# Editing an antibody Fv against a YebC/PmpR family regulator

The target was a YebC/PmpR family DNA-binding transcriptional regulator from Gammaproteobacteria, possibly a single domain of it.

Target sequence: NLGTDGSVAYMFEHKGQISFAPGVDEEALMDAALEAGADDVVVNDDGSIDVFTTFADFISVNEALAAAGFKGDEAEVTMIPSTTATLDLET

Starting Fv, numbered sequentially along each chain: VH: QVQLVESGPGRVKPSQTLSLTCTVSGDSISGIKQRWNWIRQPAGKELEWIGRITSRGGTIYNPSLKSRVTISVDRSKNEFSLTLNSVTAADTAVYFCGRRNAGQSIAYWGQGTLVTVSS VL: AIQMTQSPSTLSASVGDRVTITCRASQDIYFVLAWYQQKPGKAPKLLIYDADKLQSGVPTRFSGSGSGTEFTLTISSLQPDDFASYYCQQLLGTPTFGRGTKVEIK

Co-folded model of the target and the binder:
């Protein structure tokens, strides 16, 4: 909407994401990830697993998982929607 | 009102072990997004990060201290602790505990406790 | 380890002055930098996180800017409560602090 109407803004954060192919021991991976400082661990419908971290913790979590024997298929920093902020400028 | 309070002996003899506990109130130490930190500051000098622990026990230490430092967490007591072995006069400092939120900085600090290493 | 070079080490200023403090990182730390205020005998107080985001409860006269290797804390109009020491901290790798800037009354 325009002028006096509100607007919705999505806030995006740089997050770390470490992805694992199906077949990894899900419970062991989740335990190691949360111990190392991951923010979330998502098991997808196809059995693949995504580990999410803050931007600052990405390297340390990725290294801790590798040391525990979990090598990710792909590790990267990406933009992930976080909290929706509503800006409603009616004065 | 999150509060962090350091406790432990104010004096430690050289070559002995410094041990401190941080007691957390107004928050649960079991949260996965918080990091529980130890920081120190010698009188009139810069702050030095010692290390941090997650609620599940994952530690990262300052490499300059790694060989001497252990941080641990006791979720049942809502506490985390610092052990620093083989102390010298250089370890005399005010020691702070701190909570780092899911963001990237320490928003909550204890009041600090002075530890003096002397004979 | 990532070194933080903070300048100046001491700054004399009067109430109402615009104060600028800088930190330079020895490598790219993107936006992963915090600013703290510390008064004698007290714990540090967080002012700015993620280089430019104001912590809740901190007066709007404080602002942060910069990215990569160069960062600035600005106090737009210095108040009596602002005479203190200021530290930057990077948190990308092993966290390290700048050596501090003492802001003194002129």
């Amino acid at each position: 909407n325009l002028g006096t109407d509100g607007s919705v803004a999505y806030m995006f954060e740089h997050k770390g994401q470490i992805s694992f192919a199906p077949g990894v021991d899900e419970e062991a991976l989740m335990d190691a990830a949360l111990e190392a400082g991951a923010d979330d661990v998502v098991v997808n419908d196809d059995g693949s697993i995504d580990v999410f971290t803050t931007f600052a913790d990405f390297i340390s979590v990725n290294e801790a998982l590798a040391a525990a024997g979990f090598k990710g298929d792909e590790a990267e920093v990406t933009m992930i929607p976080s909290t929706t902020a509503t800006l409603d400028l009616e004065t | 009102q999150v509060q962090l309070v350091e406790s432990g002996p104010g004096r430690v003899k050289p070559s002995q072990t410094l041990s401190l506990t941080c007691t957390v109130s107004g928050d649960s130490i079991s949260g996965i997004k918080q990091r529980w930190n130890w920081i120190r500051q010698p009188a009139g000098k810069e702050l030095e990060w010692i290390g941090r622990i997650t609620s599940r026990g994952g530690t990262i230490y300052n490499p300059s201290l790694k060989s001497r430092v252990t941080i641990s967490v006791d979720r049942s007591k809502n506490e985390f602790s610092l052990t620093l072995n083989s102390v010298t006069a250089a370890d005399t400092a005010v020691y702070f505990c701190g909570r780092r939120n899911a963001g990237q900085s320490i928003a909550y600090w204890g009041q600090g406790t002075l530890v003096t290493v002397s004979s | 380890a990532i070194q933080m070079t903070q300048s100046p080490s001491t700054l004399s200023a009067s109430v109402g002055d615009r104060v600028t403090i800088t930190c330079r990182a020895s490598q790219d730390i993107y936006f992963v930098l915090a600013w703290y205020q510390q008064k004698p005998g007290k714990a540090p107080k967080l002012l700015i996180y993620d280089a430019d985001k104001l912590q809740s409860g901190v007066p709007t006269r404080f602002s942060g800017s910069g990215s990569g290797t160069e960062f600035t804390l600005t106090i737009s109009s210095l108040q009596p409560d602002d005479f203190a020491s200021y530290y930057c901290q990077q948190l990308l790798g092993t966290p390290t602090f700048g050596r501090g800037t003492k802001v003194e009354i002129k």

All structures and outcomes described here were computed, and none was measured in an experiment.

## CDR-H1 and the CDR3 loops

The first candidate carried VH Lys33Arg, and its predicted interaction with the target was essentially unaffected. In CDR-H1, the lysine had only grazed target Asp39. The arginine packed against that residue but also lay near the positively charged target Lys15, so attraction and repulsion may have cancelled. The edit was not kept.

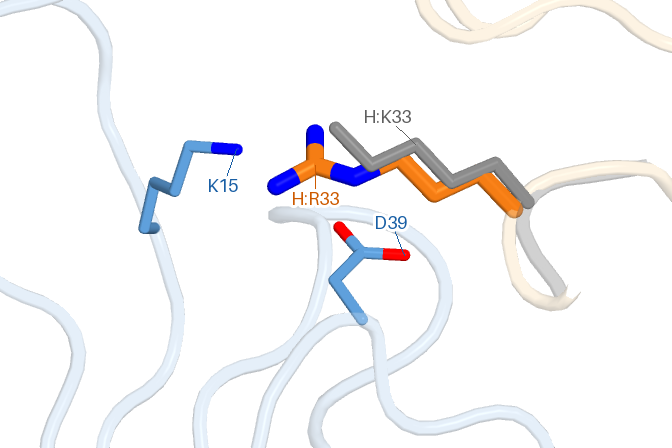
VH Lys33Arg beside target Lys15 and Asp39, with the old side chain gray, the new one orange and the target's residues blue. Dashes in these pictures mark polar contacts in a single prediction; a bond that most other predictions lack is treated as absent in the text.

With VH Arg100Leu, VL Tyr30Phe and VL Leu91Val, predicted affinity decreased sharply. In the parent, VH Arg100 formed a salt bridge with target Asp57, VL Tyr30 rested on target Phe55, and VL Leu91 brushed target Ala56. The candidate could not be placed reliably on the target, and no single edit could be blamed.

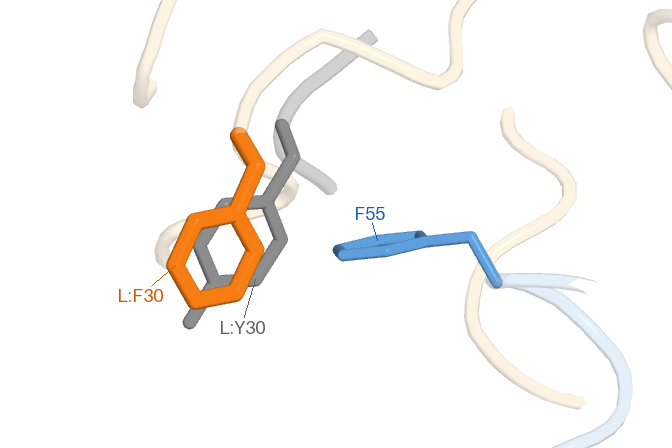
VL Tyr30Phe beside target Phe55.

Following VL Leu91Tyr alone, the modelled complex was about equally stable. The larger ring turned a glancing CDR-L3 contact with target Ala56 into proper packing, but this brought no clear advantage, and the parent stayed.

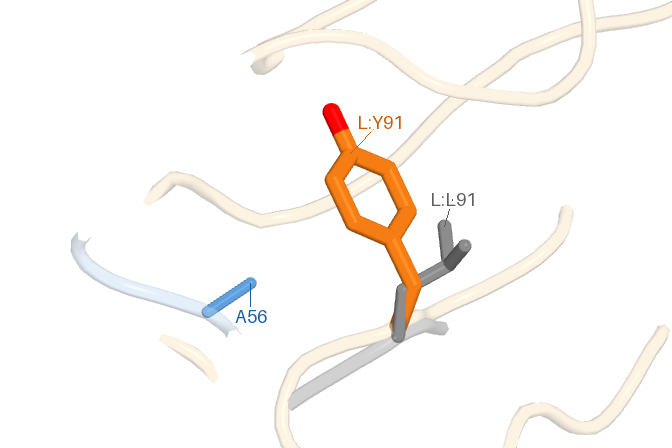
VL Leu91Tyr beside target Ala56.

Given VH Ile60Leu, VH Arg100Gln and VL Leu91Tyr, the next candidate was expected to surpass the parent in binding, and it became the new parent. In CDR-H2, VH Leu60 packed on target Ser60, which isoleucine had hardly reached. VH Gln100 gave up the salt bridge to target Asp57, while VL Tyr91 only skimmed target Ala56.

Elsewhere, VL Gly93 gained a backbone-to-backbone hydrogen bond with target Ala56. VH Arg35 lost its salt bridge to target Asp39, and VH Arg52 its hydrogen bond to the backbone of target Ala36. Since the tyrosine had been neutral alone, the gain probably involved at least one VH edit.

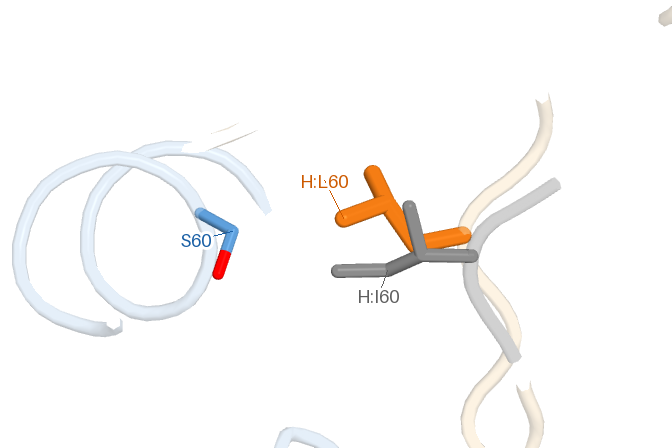
VH Ile60Leu beside target Ser60.

## The loops around target Phe55 and Gly37

If tested, a candidate with VH Gly103Leu, VL Leu92Met and VL Gly93Val should come out far behind the parent. No dependable pose was found. In the parent, VH Gly103 lay at the edge of target Thr54, VL Leu92 packed on target Phe55 and Ile59, and VL Gly93 bonded to target Ala56. Glycine allows close approaches and unusual backbone angles, so replacing either glycine may have disturbed the fit.

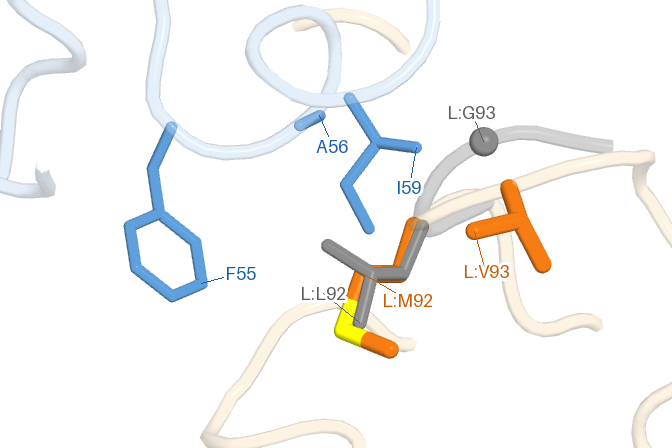
VL Leu92Met and Gly93Val, laid onto the parent's pose, beside target Phe55, Ala56 and Ile59.

With VH Thr54Glu, VH Gly103Ala and VL Phe31Tyr, the predicted interaction suffered badly, again without a trustworthy pose. VH Thr54 had hydrogen-bonded to the backbone of target Glu35, where another acid might be repelled. VL Phe31 had packed on target His14 and Phe55, and the alanine added bulk near target Thr54. Any of these edits could have contributed.

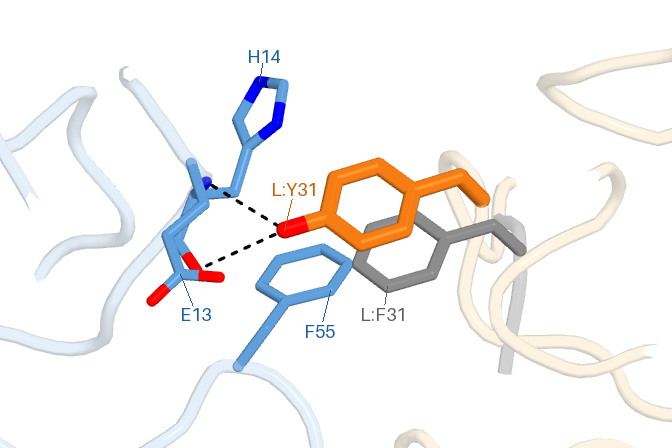
VL Phe31Tyr beside target Glu13, His14 and Phe55.

With VH Arg35Gln, VH Gly57Ala and VH Leu60Phe, predicted affinity decreased. VH Arg35 had packed on target Gly37, hydrogen-bonded to its backbone and formed a salt bridge with target Asp57. The shorter, neutral glutamine scarcely reached either. VH Ala57, like the glycine, only grazed target Glu35, while VH Phe60 spread across target Ala36, Ser60 and Ala64. VH Arg52 gained a hydrogen bond to target Ser60, and VL Gly93 lost its own. The added contacts apparently could not make up for the losses, of which the arginine's seemed the most important.

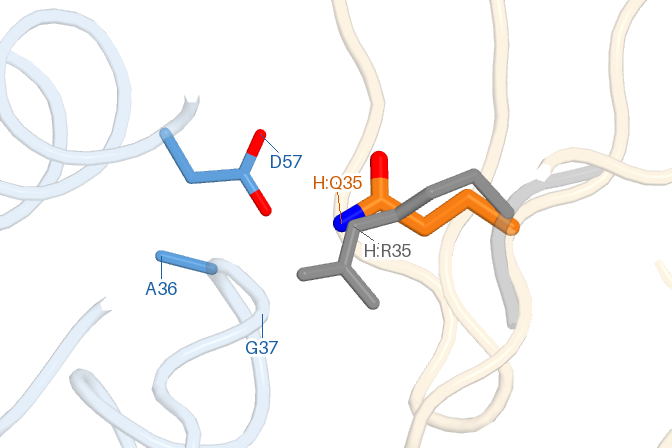
VH Arg35Gln, with the parent laid onto the new pose, beside target Ala36, Gly37 and Asp57.

Following VL Leu92Phe, the modelled complex was less stable. The ring still packed on target Phe55 but missed target Ile59, and the neighbouring VL Gly93 lost its hydrogen bond. A rigid aromatic side chain may have fitted this part of CDR-L3 less well than leucine.

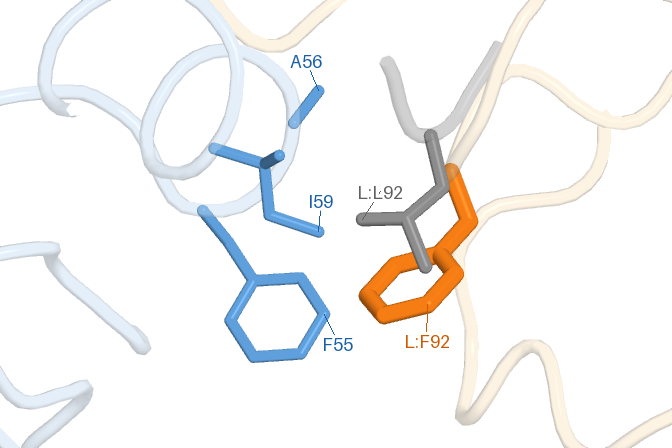
VL Leu92Phe beside target Phe55, Ala56 and Ile59.

Given VH Asn101Asp, VH Gln104Gly and VL Leu92Ile, the candidate was expected to roughly equal the parent in binding. Neither CDR-H3 position held a steady target contact before or after. Isoleucine kept target Phe55 but lost target Ile59, and the VL Gly93 bond disappeared. Phenylalanine had shown the same losses, so they alone did not explain its poorer result.

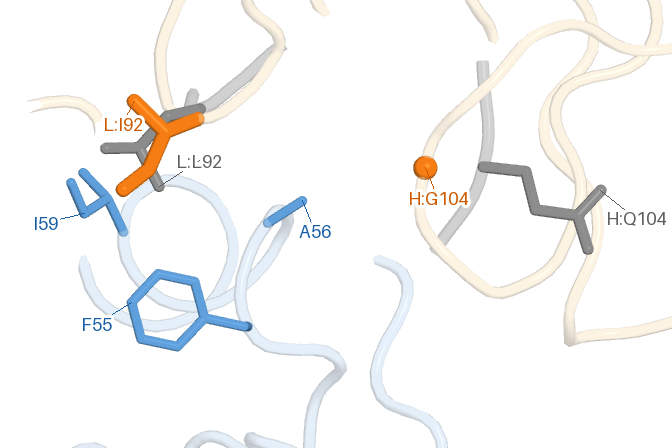
VL Leu92Ile and VH Gln104Gly, shown with target Phe55, Ala56 and Ile59.

If tested, a candidate with VH Gln34Leu, VH Asn101Arg and VH Gln104Glu should come out about level with the parent. None of these positions engaged the target steadily in either form, which probably explained their tolerance of new charges and polarity. The VL Gly93 bond again vanished without evident cost, and the parent was retained.

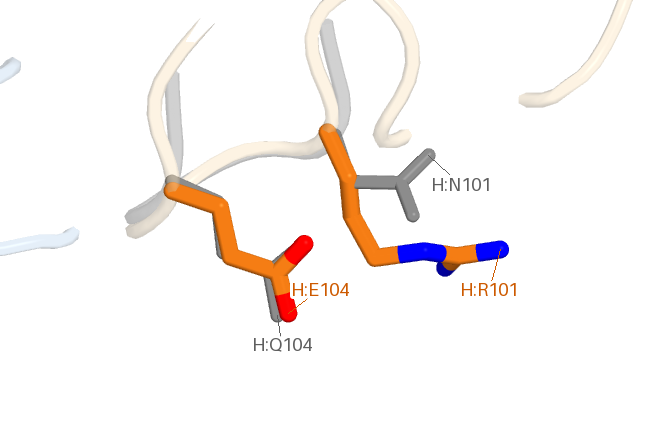
VH Gln104Glu and Asn101Arg, with no target residue close enough to be drawn.

With VH Arg35Tyr and VH Gly58Asn, the predicted interaction suffered greatly, and no convincing pose emerged. Tyrosine could not replace the arginine's charge pairing with target Asp57, and asparagine added a side chain where glycine had just met target Glu35. The result suggested again that VH Arg35 mattered, although it had not been edited alone.

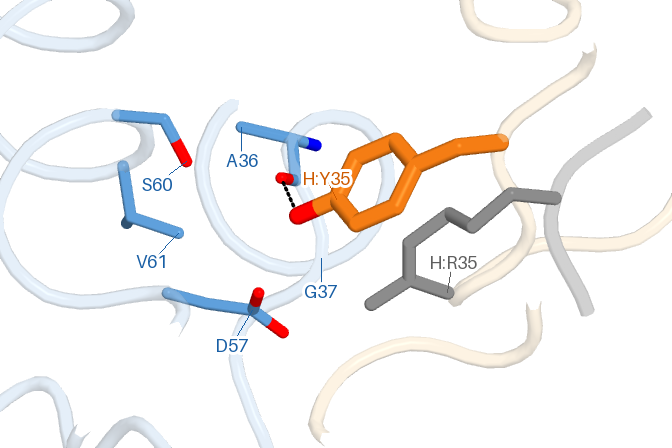
VH Arg35Tyr beside target Ala36, Gly37, Asp57, Ser60 and Val61.

## The CDR3 backbones and target Asp39

With VL Pro95Ala, predicted affinity increased, and this candidate became the parent. Neither residue made steady contact with the target, so contacts did not explain the gain. Removing the proline's constraint may have let CDR-L3 settle more favorably.

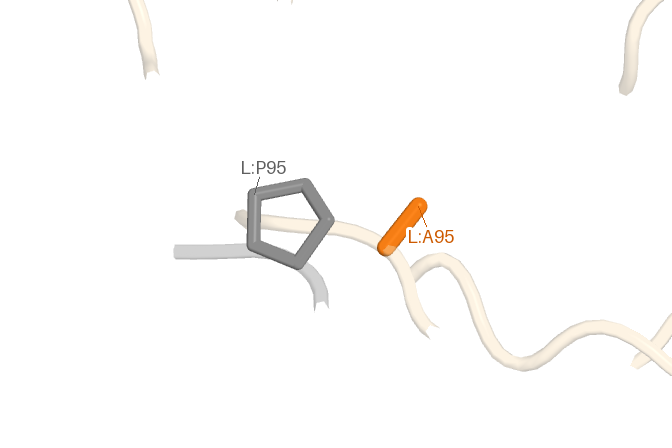
VL Pro95Ala, with no target residue close enough to be drawn.

Following VH Lys33Arg and VH Ser105Gly, the modelled complex was more stable, and both edits were carried forward. The lysine had lacked a steady contact in this parent, whereas the arginine formed a salt bridge with target Asp39 despite lying near target Lys15. VH position 105 remained out of contact, and VL Leu92 left target Phe55. Arginine had been neutral in the starting design, where VH Arg35 already paired with target Asp39. It may now have filled that vacancy, though the glycine could also have helped.

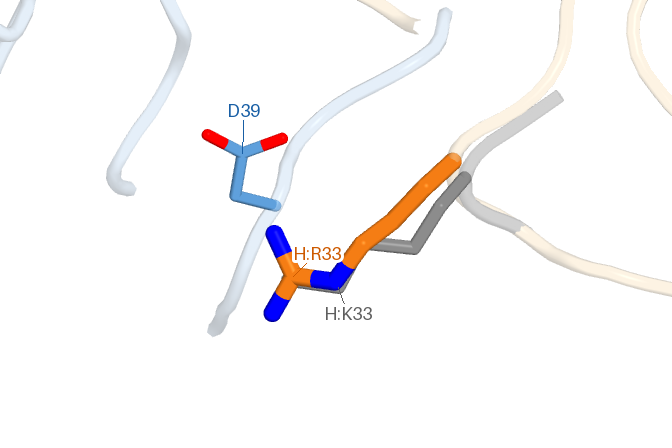
VH Lys33Arg beside target Asp39.

Given VH Arg33Tyr and VL Tyr30Phe, the candidate was expected to fall short of the parent in binding. VH Tyr33 packed on target Asp39, removing both the salt bridge and the like-charge approach to target Lys15. VL Phe30 kept the tyrosine's packing on target Phe55, and VL Leu92 returned there. The lost charge pair was the likelier cause, although the missing CDR-L1 hydroxyl could not be excluded.

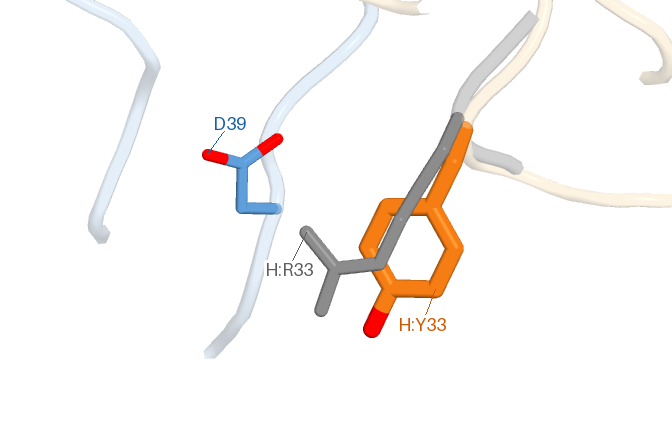
VH Arg33Tyr beside target Asp39.

If tested, a candidate with VH Thr54Asn and VH Ala102Lys should come out far behind the parent. Asparagine preserved the hydrogen bond to the backbone of target Glu35. In CDR-H3, alanine had lightly touched target Asp39, Thr54 and Asp57, whereas lysine packed on the first two and formed a salt bridge with target Asp39.

The pose shifted, however. VH Arg52 gained a salt bridge with target Asp57 and VL Leu92 reached target Ile59, but VH Arg33 left target Asp39 and Lys15, and VH Arg35 stopped packing on target Gly37. The long lysine may have won its salt bridge by displacing a better arrangement.

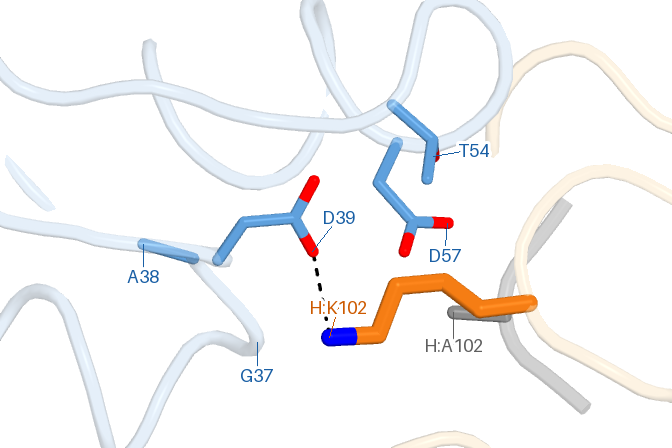
VH Ala102Lys beside target Gly37, Ala38, Asp39, Thr54 and Asp57.

With VH Ala102Pro alone, the predicted interaction suffered. Proline kept only the light contact with target Thr54, while VL Leu92 regained target Phe55. The ring may have restricted CDR-H3 where a small, undemanding alanine fitted better.

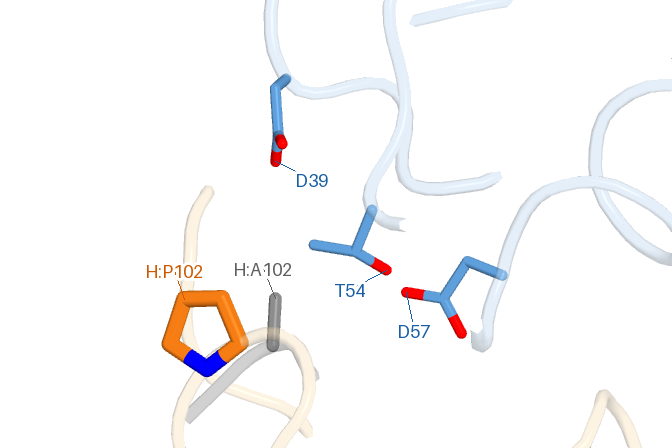
VH Ala102Pro beside target Asp39, Thr54 and Asp57.

## The interface as a whole

The best design carried VH Lys33Arg, Ile60Leu, Arg100Gln and Ser105Gly, together with VL Leu91Tyr and Pro95Ala. It was predicted to bind far better than the starting Fv, with a confidently modelled interface.

Final sequence: VH: QVQLVESGPGRVKPSQTLSLTCTVSGDSISGIRQRWNWIRQPAGKELEWIGRITSRGGTLYNPSLKSRVTISVDRSKNEFSLTLNSVTAADTAVYFCGRQNAGQGIAYWGQGTLVTVSS VL: AIQMTQSPSTLSASVGDRVTITCRASQDIYFVLAWYQQKPGKAPKLLIYDADKLQSGVPTRFSGSGSGTEFTLTISSLQPDDFASYYCQQYLGTATFGRGTKVEIK

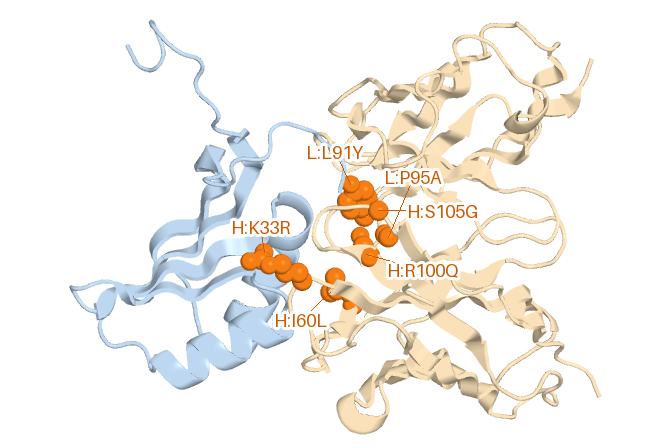
The final complex, with the target pale blue, the binder pale orange and the side chains that differ from the start as orange spheres.

On the target's acidic side, the predictions favored arginines at VH 33 and 35, paired with target Asp39 and Asp57, respectively. Beside them, VH Thr54 and Gly58 hydrogen-bonded to the backbone of target Glu35, VH Arg56 packed on target Leu34 and Glu35, and VH Leu60 covered target Ser60.

Around target Phe55 and Ala56, the favored side chains were aromatic or aliphatic. VL Tyr30, Phe31 and Val32 met target Phe55, while VL Val32, Tyr91 and Leu92 packed on target Ala56 and VL Gly93 bonded to its backbone. Alanine was preferred to proline at VL 95.

The predictions argued against phenylalanine at VL 92 and proline at VH 102. Less directly, because the edits came in groups, they discouraged neutral replacements for VH Arg33 and Arg35, lysine at VH 102, and larger residues in place of VH Gly58, VH Gly103 or VL Gly93. They favored charge pairs that fitted the existing pose, with small residues where the loops approached the target closely.